Designing a minibinder against a fimbrial protein

The binder covers two stretches of strand on its target, a fimbrial protein from Enterobacteriaceae. One is an extended segment near the target's N-terminus, which it flanks on both sides. The other is a hydrophobic groove beside the C-terminal strand. All structures and binding effects described here are computed, not measured.

Target sequence: MKALVFFLMSTLSLAAMAYDGTVNITGSIYASSCDVDSNSQTKNIRIGDFAANSFSSVGDVQGNALLSITLNNCTAEIAGGAITFSGDADTDNTTLLALSDTSGGGNMASGVGVEVLDKDGGQIPLNSQSKPFALSEGDNTLTFYLRYMATKIPVTAGNASSVMYFDLSYQ

Starting binder, 63 residues: GVNLKPKYKGIPFAMVEKFKFTTEKEMEEKISKILKKVERMVKAYESQGYEVEVDIDITFKPN

Here is the predicted structure of the unmutated complex.
């Protein structure tokens, strides 16, 4: 009787002192064939100031602001790339970037969106991948243009700000 | 004006390391060994021009 109780006490003490640990390691790996130059990582592109009545029909355009993205240290294996410009689309023309109140001050213009053009003047629709372009080892400069396009008449005067994102796909 | 910002996409990864311990010193040693494996992996990718984002969650329970 006493010896049996002693054995039970011994087995209980062995079971009480160990712990299991678990390390969950998660994350993301970002493949990059080029470095985006530091001056190209965040920009404010000013398209210009235009009178609201300078837009007389849907599809009328104003401005031609340069958007330049410099890529450095592109690897020897690089053949080409494509770019996607993304953001909130204009409700009347989903190929255009909608204006948004980035300052919080109100008084936004209405009836216009922002169009992105490639170097040849062809539209790059918002939230869609561009046509492929050539890239070479070393440094590359990508050239695009921004302009306003009327989506609704009359255009109303106000602040014309927005946010647009870009991401590169290398091939 | 238009504020242009980069958008990055990454390839996700996950791994789980399990271990047992009875003392704080043993716990620290085993966790340190696991973290050194993670560091070696990160440095290997970074040396090839990749960027790596890591999140580490550590839990334990009595067995």
């Amino acid at each position: 009787m006493k010896a049996l109780v002693f054995f039970l006490m011994s087995t209980l003490s062995l079971a009480a002192m160990a712990y299991d640990g678990t390390v969950n390691i998660t994350g993301s790996i970002y493949a990059s064939s080029c470095d985006v130059d530091s001056n190209s990582q965040t920009k404010n592109i000013r398209i210009g100031d235009f009178a609201a009545n300078s837009f007389s029909s849907v599809g009328d355009v104003q401005g031609n602001a340069l958007l330049s993205i410099t890529l450095n240290n592109c690897t020897a294996e690089i053949a080409g790339g494509a770019i996607t410009f993304s953001g909130d689309a204009d409700t009347d023309n989903t190929t255009l970037l909608a204006l948004s109140d980035t300052s919080g001050g109100g008084n936004m213009a209405s009836g216009v969106g922002v169009e992105v053009l490639d170097k040849d003047g062809g539209q790059i629709p918002l939230n869609s991948q561009s046509k492929p372009f050539a890239l070479s080892e070393g440094d590359n400069t990508l050239t695009f243009y921004l302009r306003y396009m009327a989506t609704k008449i009359p255009v109303t005067a106000g602040n014309a700000s927005s946010v647009m994102y870009f991401d590169l796909s290398y091939q | 004006g238009v504020n242009l910002k980069p958008k990055y996409k990454g390839i996700p990864f996950a791994m789980v390391e399990k271990f047992k311990f009875t003392t704080e010193k043993e716990m620290e040693e085993k966790i340190s060994k696991i973290l050194k494996k993670v560091e070696r992996m990160v440095k290997a990718y970074e040396s090839q021009g990749y960027e790596v984002e890591v999140d580490i969650d550590i839990t334990f329970k009595p067995n």

The binder's first strand lies in the groove, while its second and third strands and its helix surround the N-terminal segment. Each variant is compared with the working design, the best so far, and every mutation is in the binder.

1. What does Y8R do in the loop after the first strand? Prediction: the effect is neutral, and the starting binder remains the working design. Arginine rests against target Tyr30 just as tyrosine does, so this contact appears not to need a ring.

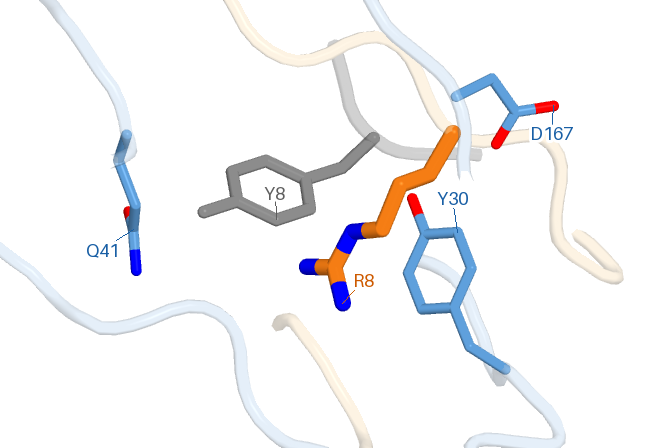
Y8R near target Tyr30, Gln41 and Asp167, with the old side chain gray, the new one orange and target residues blue, as in all close-ups. These views use one predicted model apiece and draw its polar contacts as dashes; only those that persist from model to model count as bonds in the text.

2. How does K5I/M15V/D55E, one mutation in each strand, fare? Prediction: there is no appreciable change. Ile5 gives up lysine's contact with target Val163, and Val15 loses methionine's with target Ile25, which binder Phe13 now touches. All three positions keep their backbone hydrogen bonds, which may explain the tolerance.

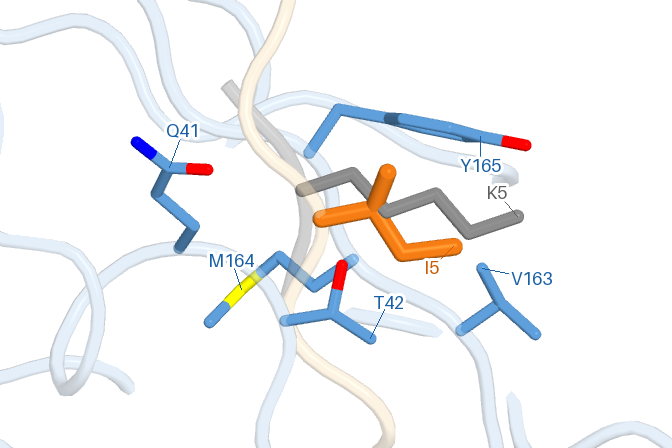
K5I with target Val163, Met164 and Tyr165.

3. What about F21Y/D57E, in the second and third strands? Prediction: the effect is neutral. Tyr21 keeps an aromatic ring against target Tyr19, and the longer Glu57 still pairs with the backbone of target Asn24.

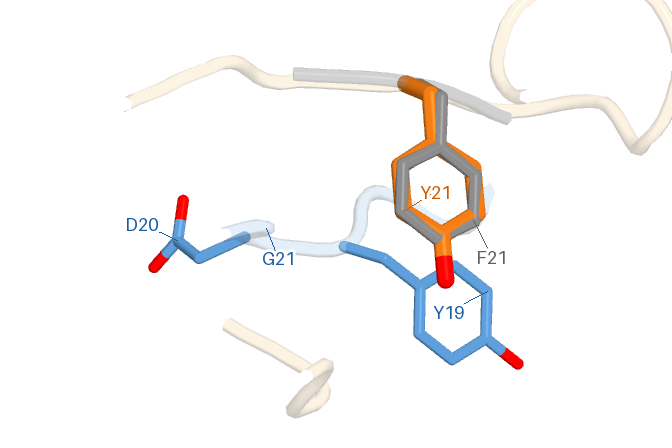
F21Y with target Tyr19, Asp20 and Gly21.

4. What follows from G1Y at the binder's N-terminus? Prediction: the effect is negative. Glycine offers only backbone bonds, whereas tyrosine also touches target Asn44, Arg46 and Ser161 and bonds to Tyr148. Elsewhere, binder Lys7 loses target Tyr165, and binder Glu51 comes near the like-charged target Asp35. The ring may unsettle the fit despite its added contacts.

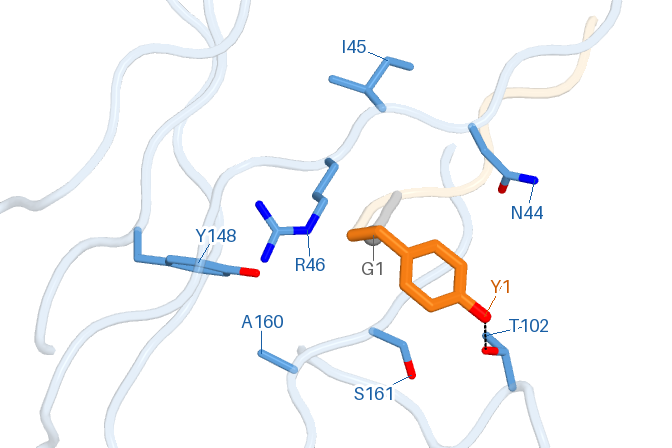
G1Y among target Asn44, Arg46, Tyr148 and Ser161.

5. How does N3T/E51S, in the first and third strands, compare? Prediction: the effect is positive, and this becomes the working design. Thr3 keeps the backbone bonds to target Ser162 and Met164 but, in this model, drops asparagine's contacts with target Asn44 and Val163. Ser51 meets target Tyr30 as glutamate does, and binder Leu4 trades target Ile45 for Ile69. Threonine's preference for strands may help, though neither mutation is isolated.

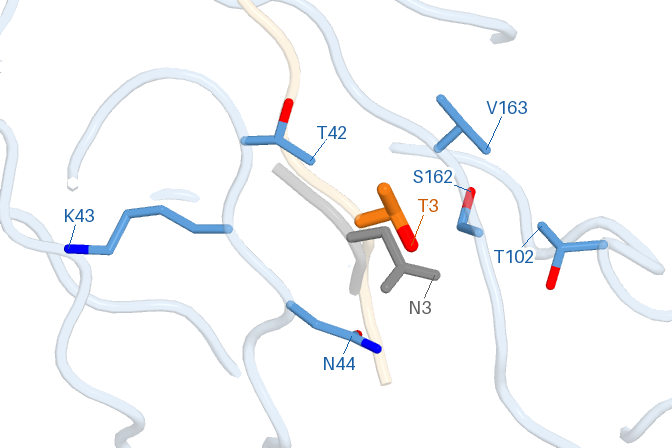
N3T with target Asn44, Ser162 and Val163.

6. What comes of G10L/K18Q/V52S, spread over a loop and two strands? Prediction: a negative effect. Leu10 gains contact with target Ser28 and Tyr30, while position 18 stays peripheral. Small, polar Ser52 largely loses valine's hold on target Ile29. That lost hydrophobic cover could be the cost, as could replacing a flexible loop glycine.

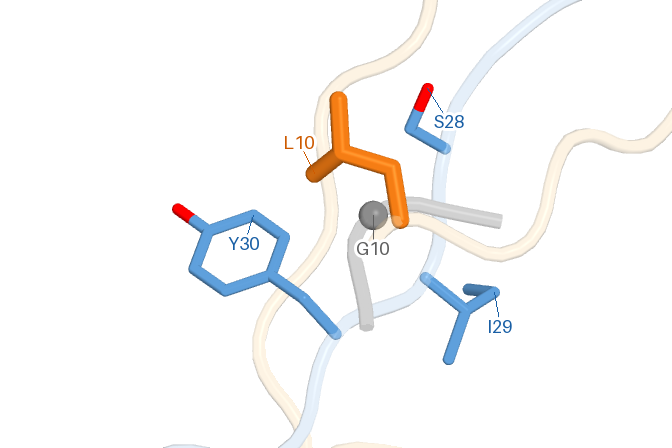
G10L beside target Ser28, Ile29 and Tyr30.

7. Does F60L, late in the third strand, matter? Prediction: it makes no real difference. Both side chains only graze target Asp20 and Gly21, so the interface seems to ask little of the ring.

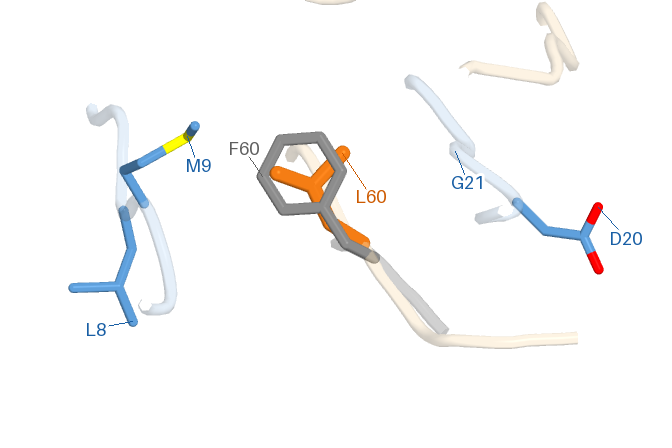
F60L with target Asp20 and Gly21.

8. What does P6Y do to the first strand? Prediction: the effect is positive, and the mutation joins the working design. Tyrosine keeps proline's contacts with target Gln41 and Phe166, reaches Val36, and forms a backbone hydrogen bond with Gln41. Proline has no amide hydrogen to donate, so replacing it plausibly extends the strand pairing while the ring fills more of the groove.

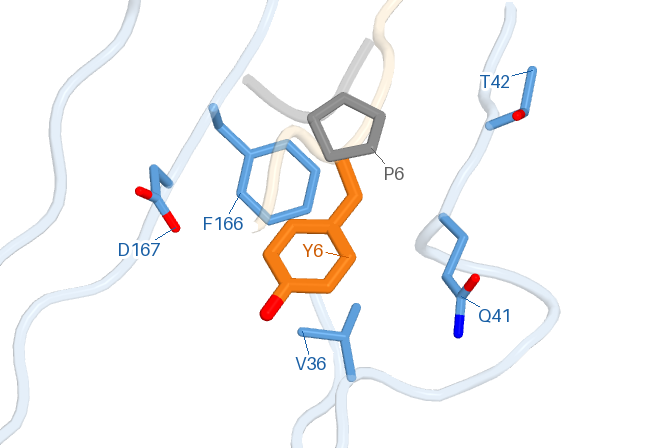
P6Y with target Val36, Gln41 and Phe166.

9. Where does T3Y/L4W/P12L, in the first two strands, lead? Prediction: the effect is strongly negative. Leu4 nestles among target Leu67, Ile69, Phe85, Met164 and Phe166. Tryptophan loses Phe85 and Met164 and reaches toward Ser40 and Thr42, suggesting that it is too large to seat fully. Tyr3 also lacks the bond to target Asn44 that Thr3 makes in the working design, while position 12 stays marginal. The mutations may share the cost.

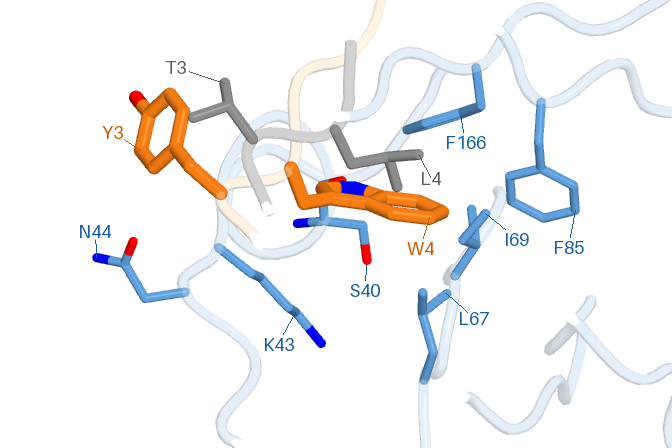
L4W and T3Y with target Asn44, Leu67, Ile69, Phe85 and Phe166.

10. What happens with F21I/N63E, at the end of the second strand and the C-terminus? Prediction: a large negative effect. Asn63 hydrogen-bonds to target Asp20, whereas glutamate loses that bond and sets one negative charge beside another. Repulsion is a likely contributor. Ile21 still touches target Tyr19, but the loss of its ring could matter too.

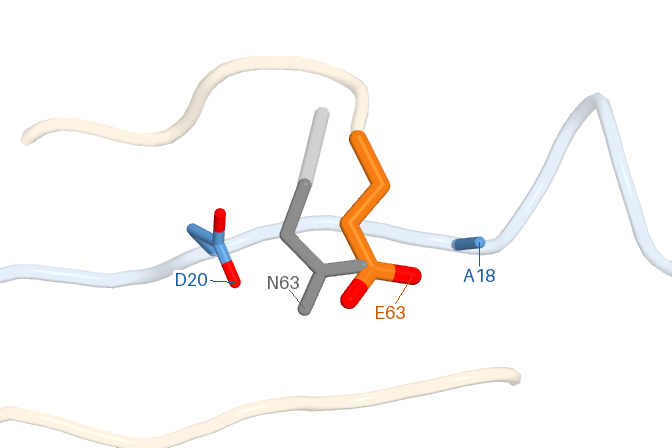
N63E with target Ala18 and Asp20.

11. How do the first two strands respond to V2N/L4F/F19M? Prediction: the effect is strongly negative. Polar Asn2 leaves valine's hydrophobic site at target Val114 and Leu146 and bonds to target Asp49. The first strand slips by two residues, so Phe4 takes over Val2's pairing with target Ile45, and binder Tyr6 takes over Leu4's with target Lys43. Met19 also loses target Val23. The slip suggests that Val2 and Leu4 together set the strand's register.

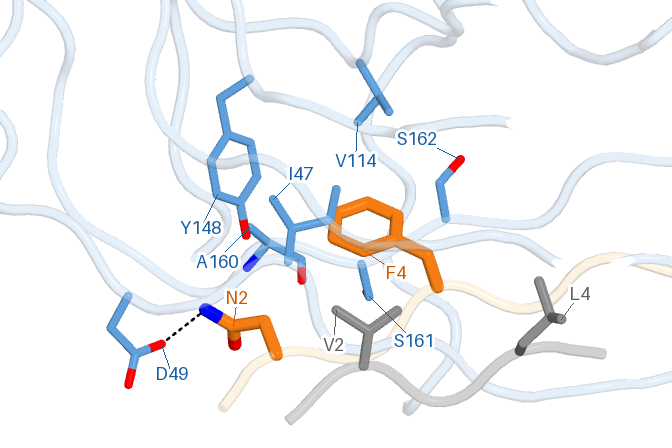
L4F and V2N with target Ile47, Asp49, Val114 and Ala160.

12. What does S51L bring to the third strand? Prediction: the effect is neutral. Leucine, like serine and glutamate, touches target Tyr30 and pairs with its backbone, so a hydrophobic side chain seems to add little here.

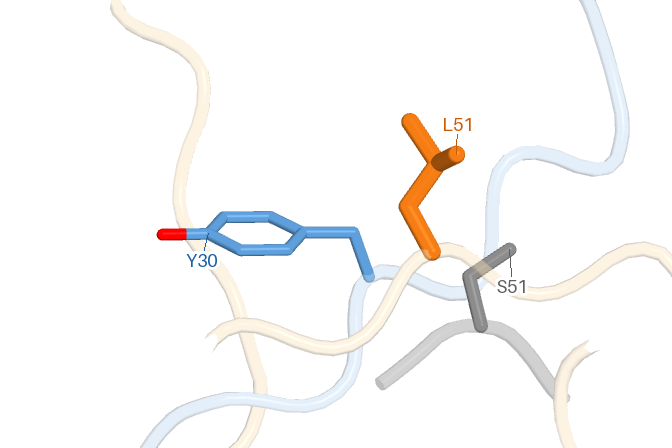
S51L beside target Tyr30.

13. What is the result of Y8R/F21Y/E46L, in a loop, the second strand and the helix? Prediction: the effect is positive, and all three are carried forward. Arg8 and Tyr21 keep the contacts with target Tyr30 and Tyr19, respectively, and position 46 has no lasting target contact before or after. Binder Lys9 gains a backbone hydrogen bond to target Asp167. Y8R and F21Y appear in earlier neutral variants, which hints at Leu46 or the combination, but the background differs and the cause remains uncertain.

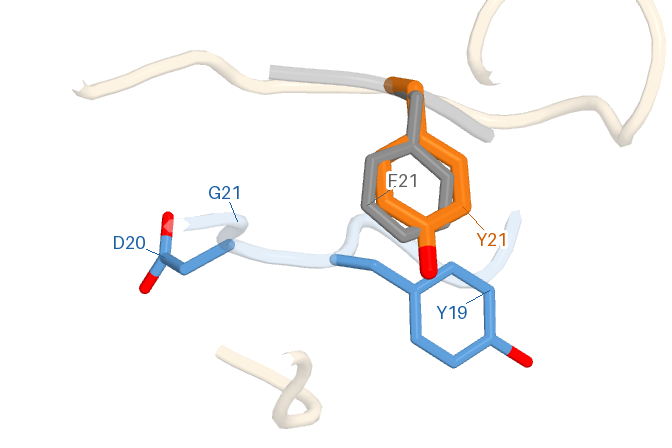
F21Y with target Tyr19, Asp20 and Gly21.

14. Does K61Q, in the third strand, shift the balance? Prediction: no appreciable effect. Both residues bond to target Asp20 through the backbone, and lysine's charge appears dispensable despite that acidic neighbour.

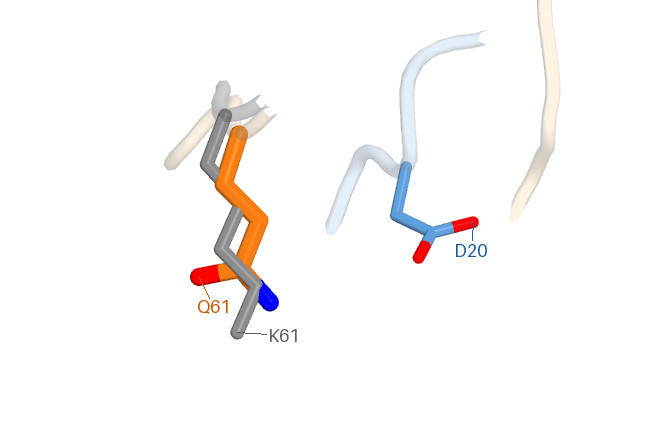
K61Q beside target Asp20.

15. What if F19Y/Y45F adds a hydroxyl in the second strand and removes one in the helix? Prediction: the effect is negative. Binder Tyr19 keeps target Gly21 and Val23 and adds Thr22, while Phe45 still lies against target Ile29. The contacts do not explain the decline, and either mutation could be responsible.

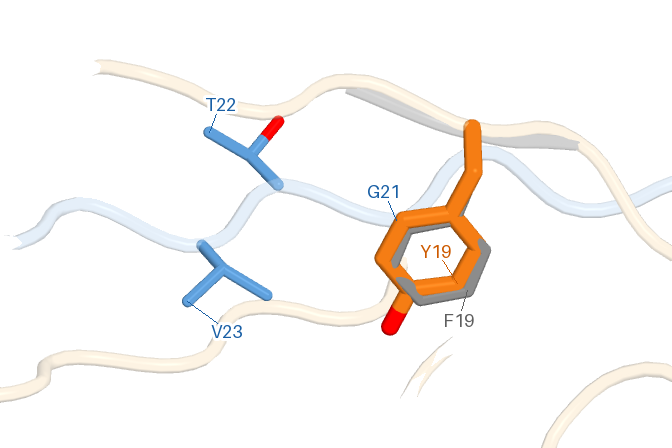
F19Y with target Gly21, Thr22 and Val23.

16. How does K9G/D57E, in a loop and the third strand, turn out? Prediction: the effect is neutral. Gly9 preserves the bond to target Asp167, and Glu57 the pairing with target Asn24. Both use the binder's backbone, which probably leaves the side chains free to vary.

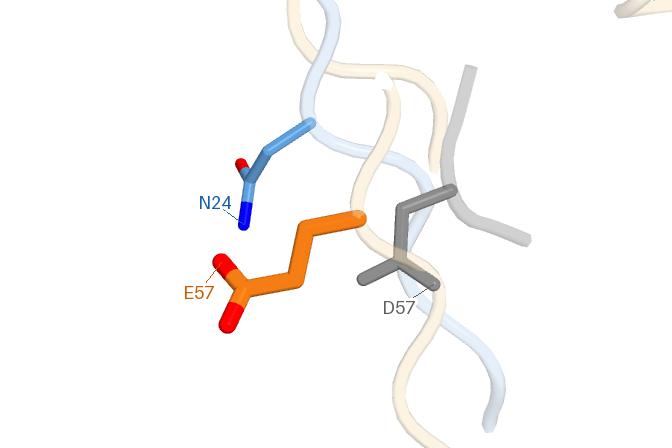
D57E beside target Asn24.

17. What does E17Q do in the second strand? Prediction: essentially nothing changes. Glutamine pairs with the backbone of target Val23 as glutamate does, so the charge seems unimportant.

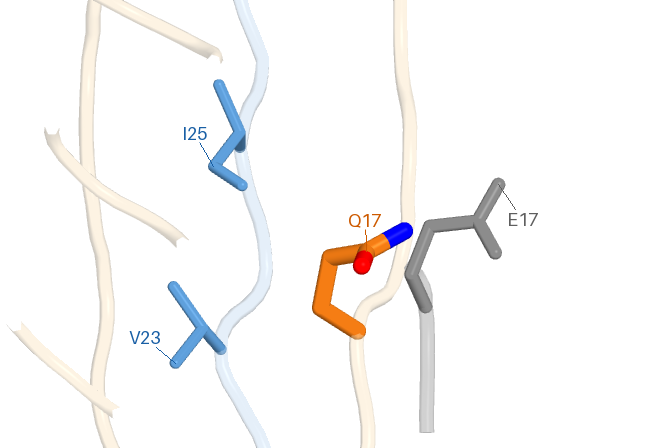
E17Q with target Val23 and Ile25.

The best design is variant 13, which carries N3T/P6Y/Y8R/F21Y/E46L/E51S. It is predicted to bind far better than the starting binder, and its modelled interface is confident.

Final sequence: GVTLKYKRKGIPFAMVEKFKYTTEKEMEEKISKILKKVERMVKAYLSQGYSVEVDIDITFKPN

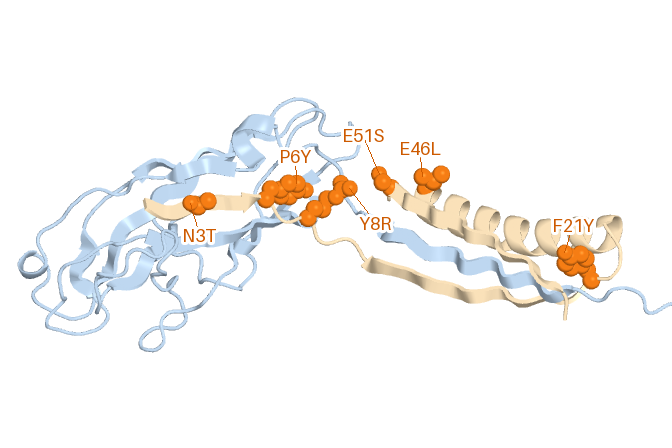
The final complex, with the target pale blue, the binder pale orange and the side chains that differ from the start as orange spheres.

What does this target want from a binder? In the groove, the predictions favor an unbroken strand with small Gly1, aliphatic Val2 and Leu4 in the hydrophobic sites, threonine at position 3, and tyrosine rather than proline at position 6.

Around the target's N-terminal segment, they favor backbone pairing on both sides and hydrophobic cover. Binder Phe19, Ile34 and Ile58 shelter target Val23, binder Val38 and Ile56 meet target Ile25, and binder Phe13, Tyr45 and Val52 cover target Ile29. An aromatic residue at binder position 21 suits target Tyr19, and neutral Asn63 suits target Asp20. Binder positions 8, 9, 17, 51, 57, 60 and 61 tolerate the substitutions tried.

The predictions disfavor tyrosine at position 1. With less certainty, because these mutations come in groups, they also argue against large rings at position 4, polar residues at 2 and 52, the F19Y/Y45F pair, and a negative charge at 63.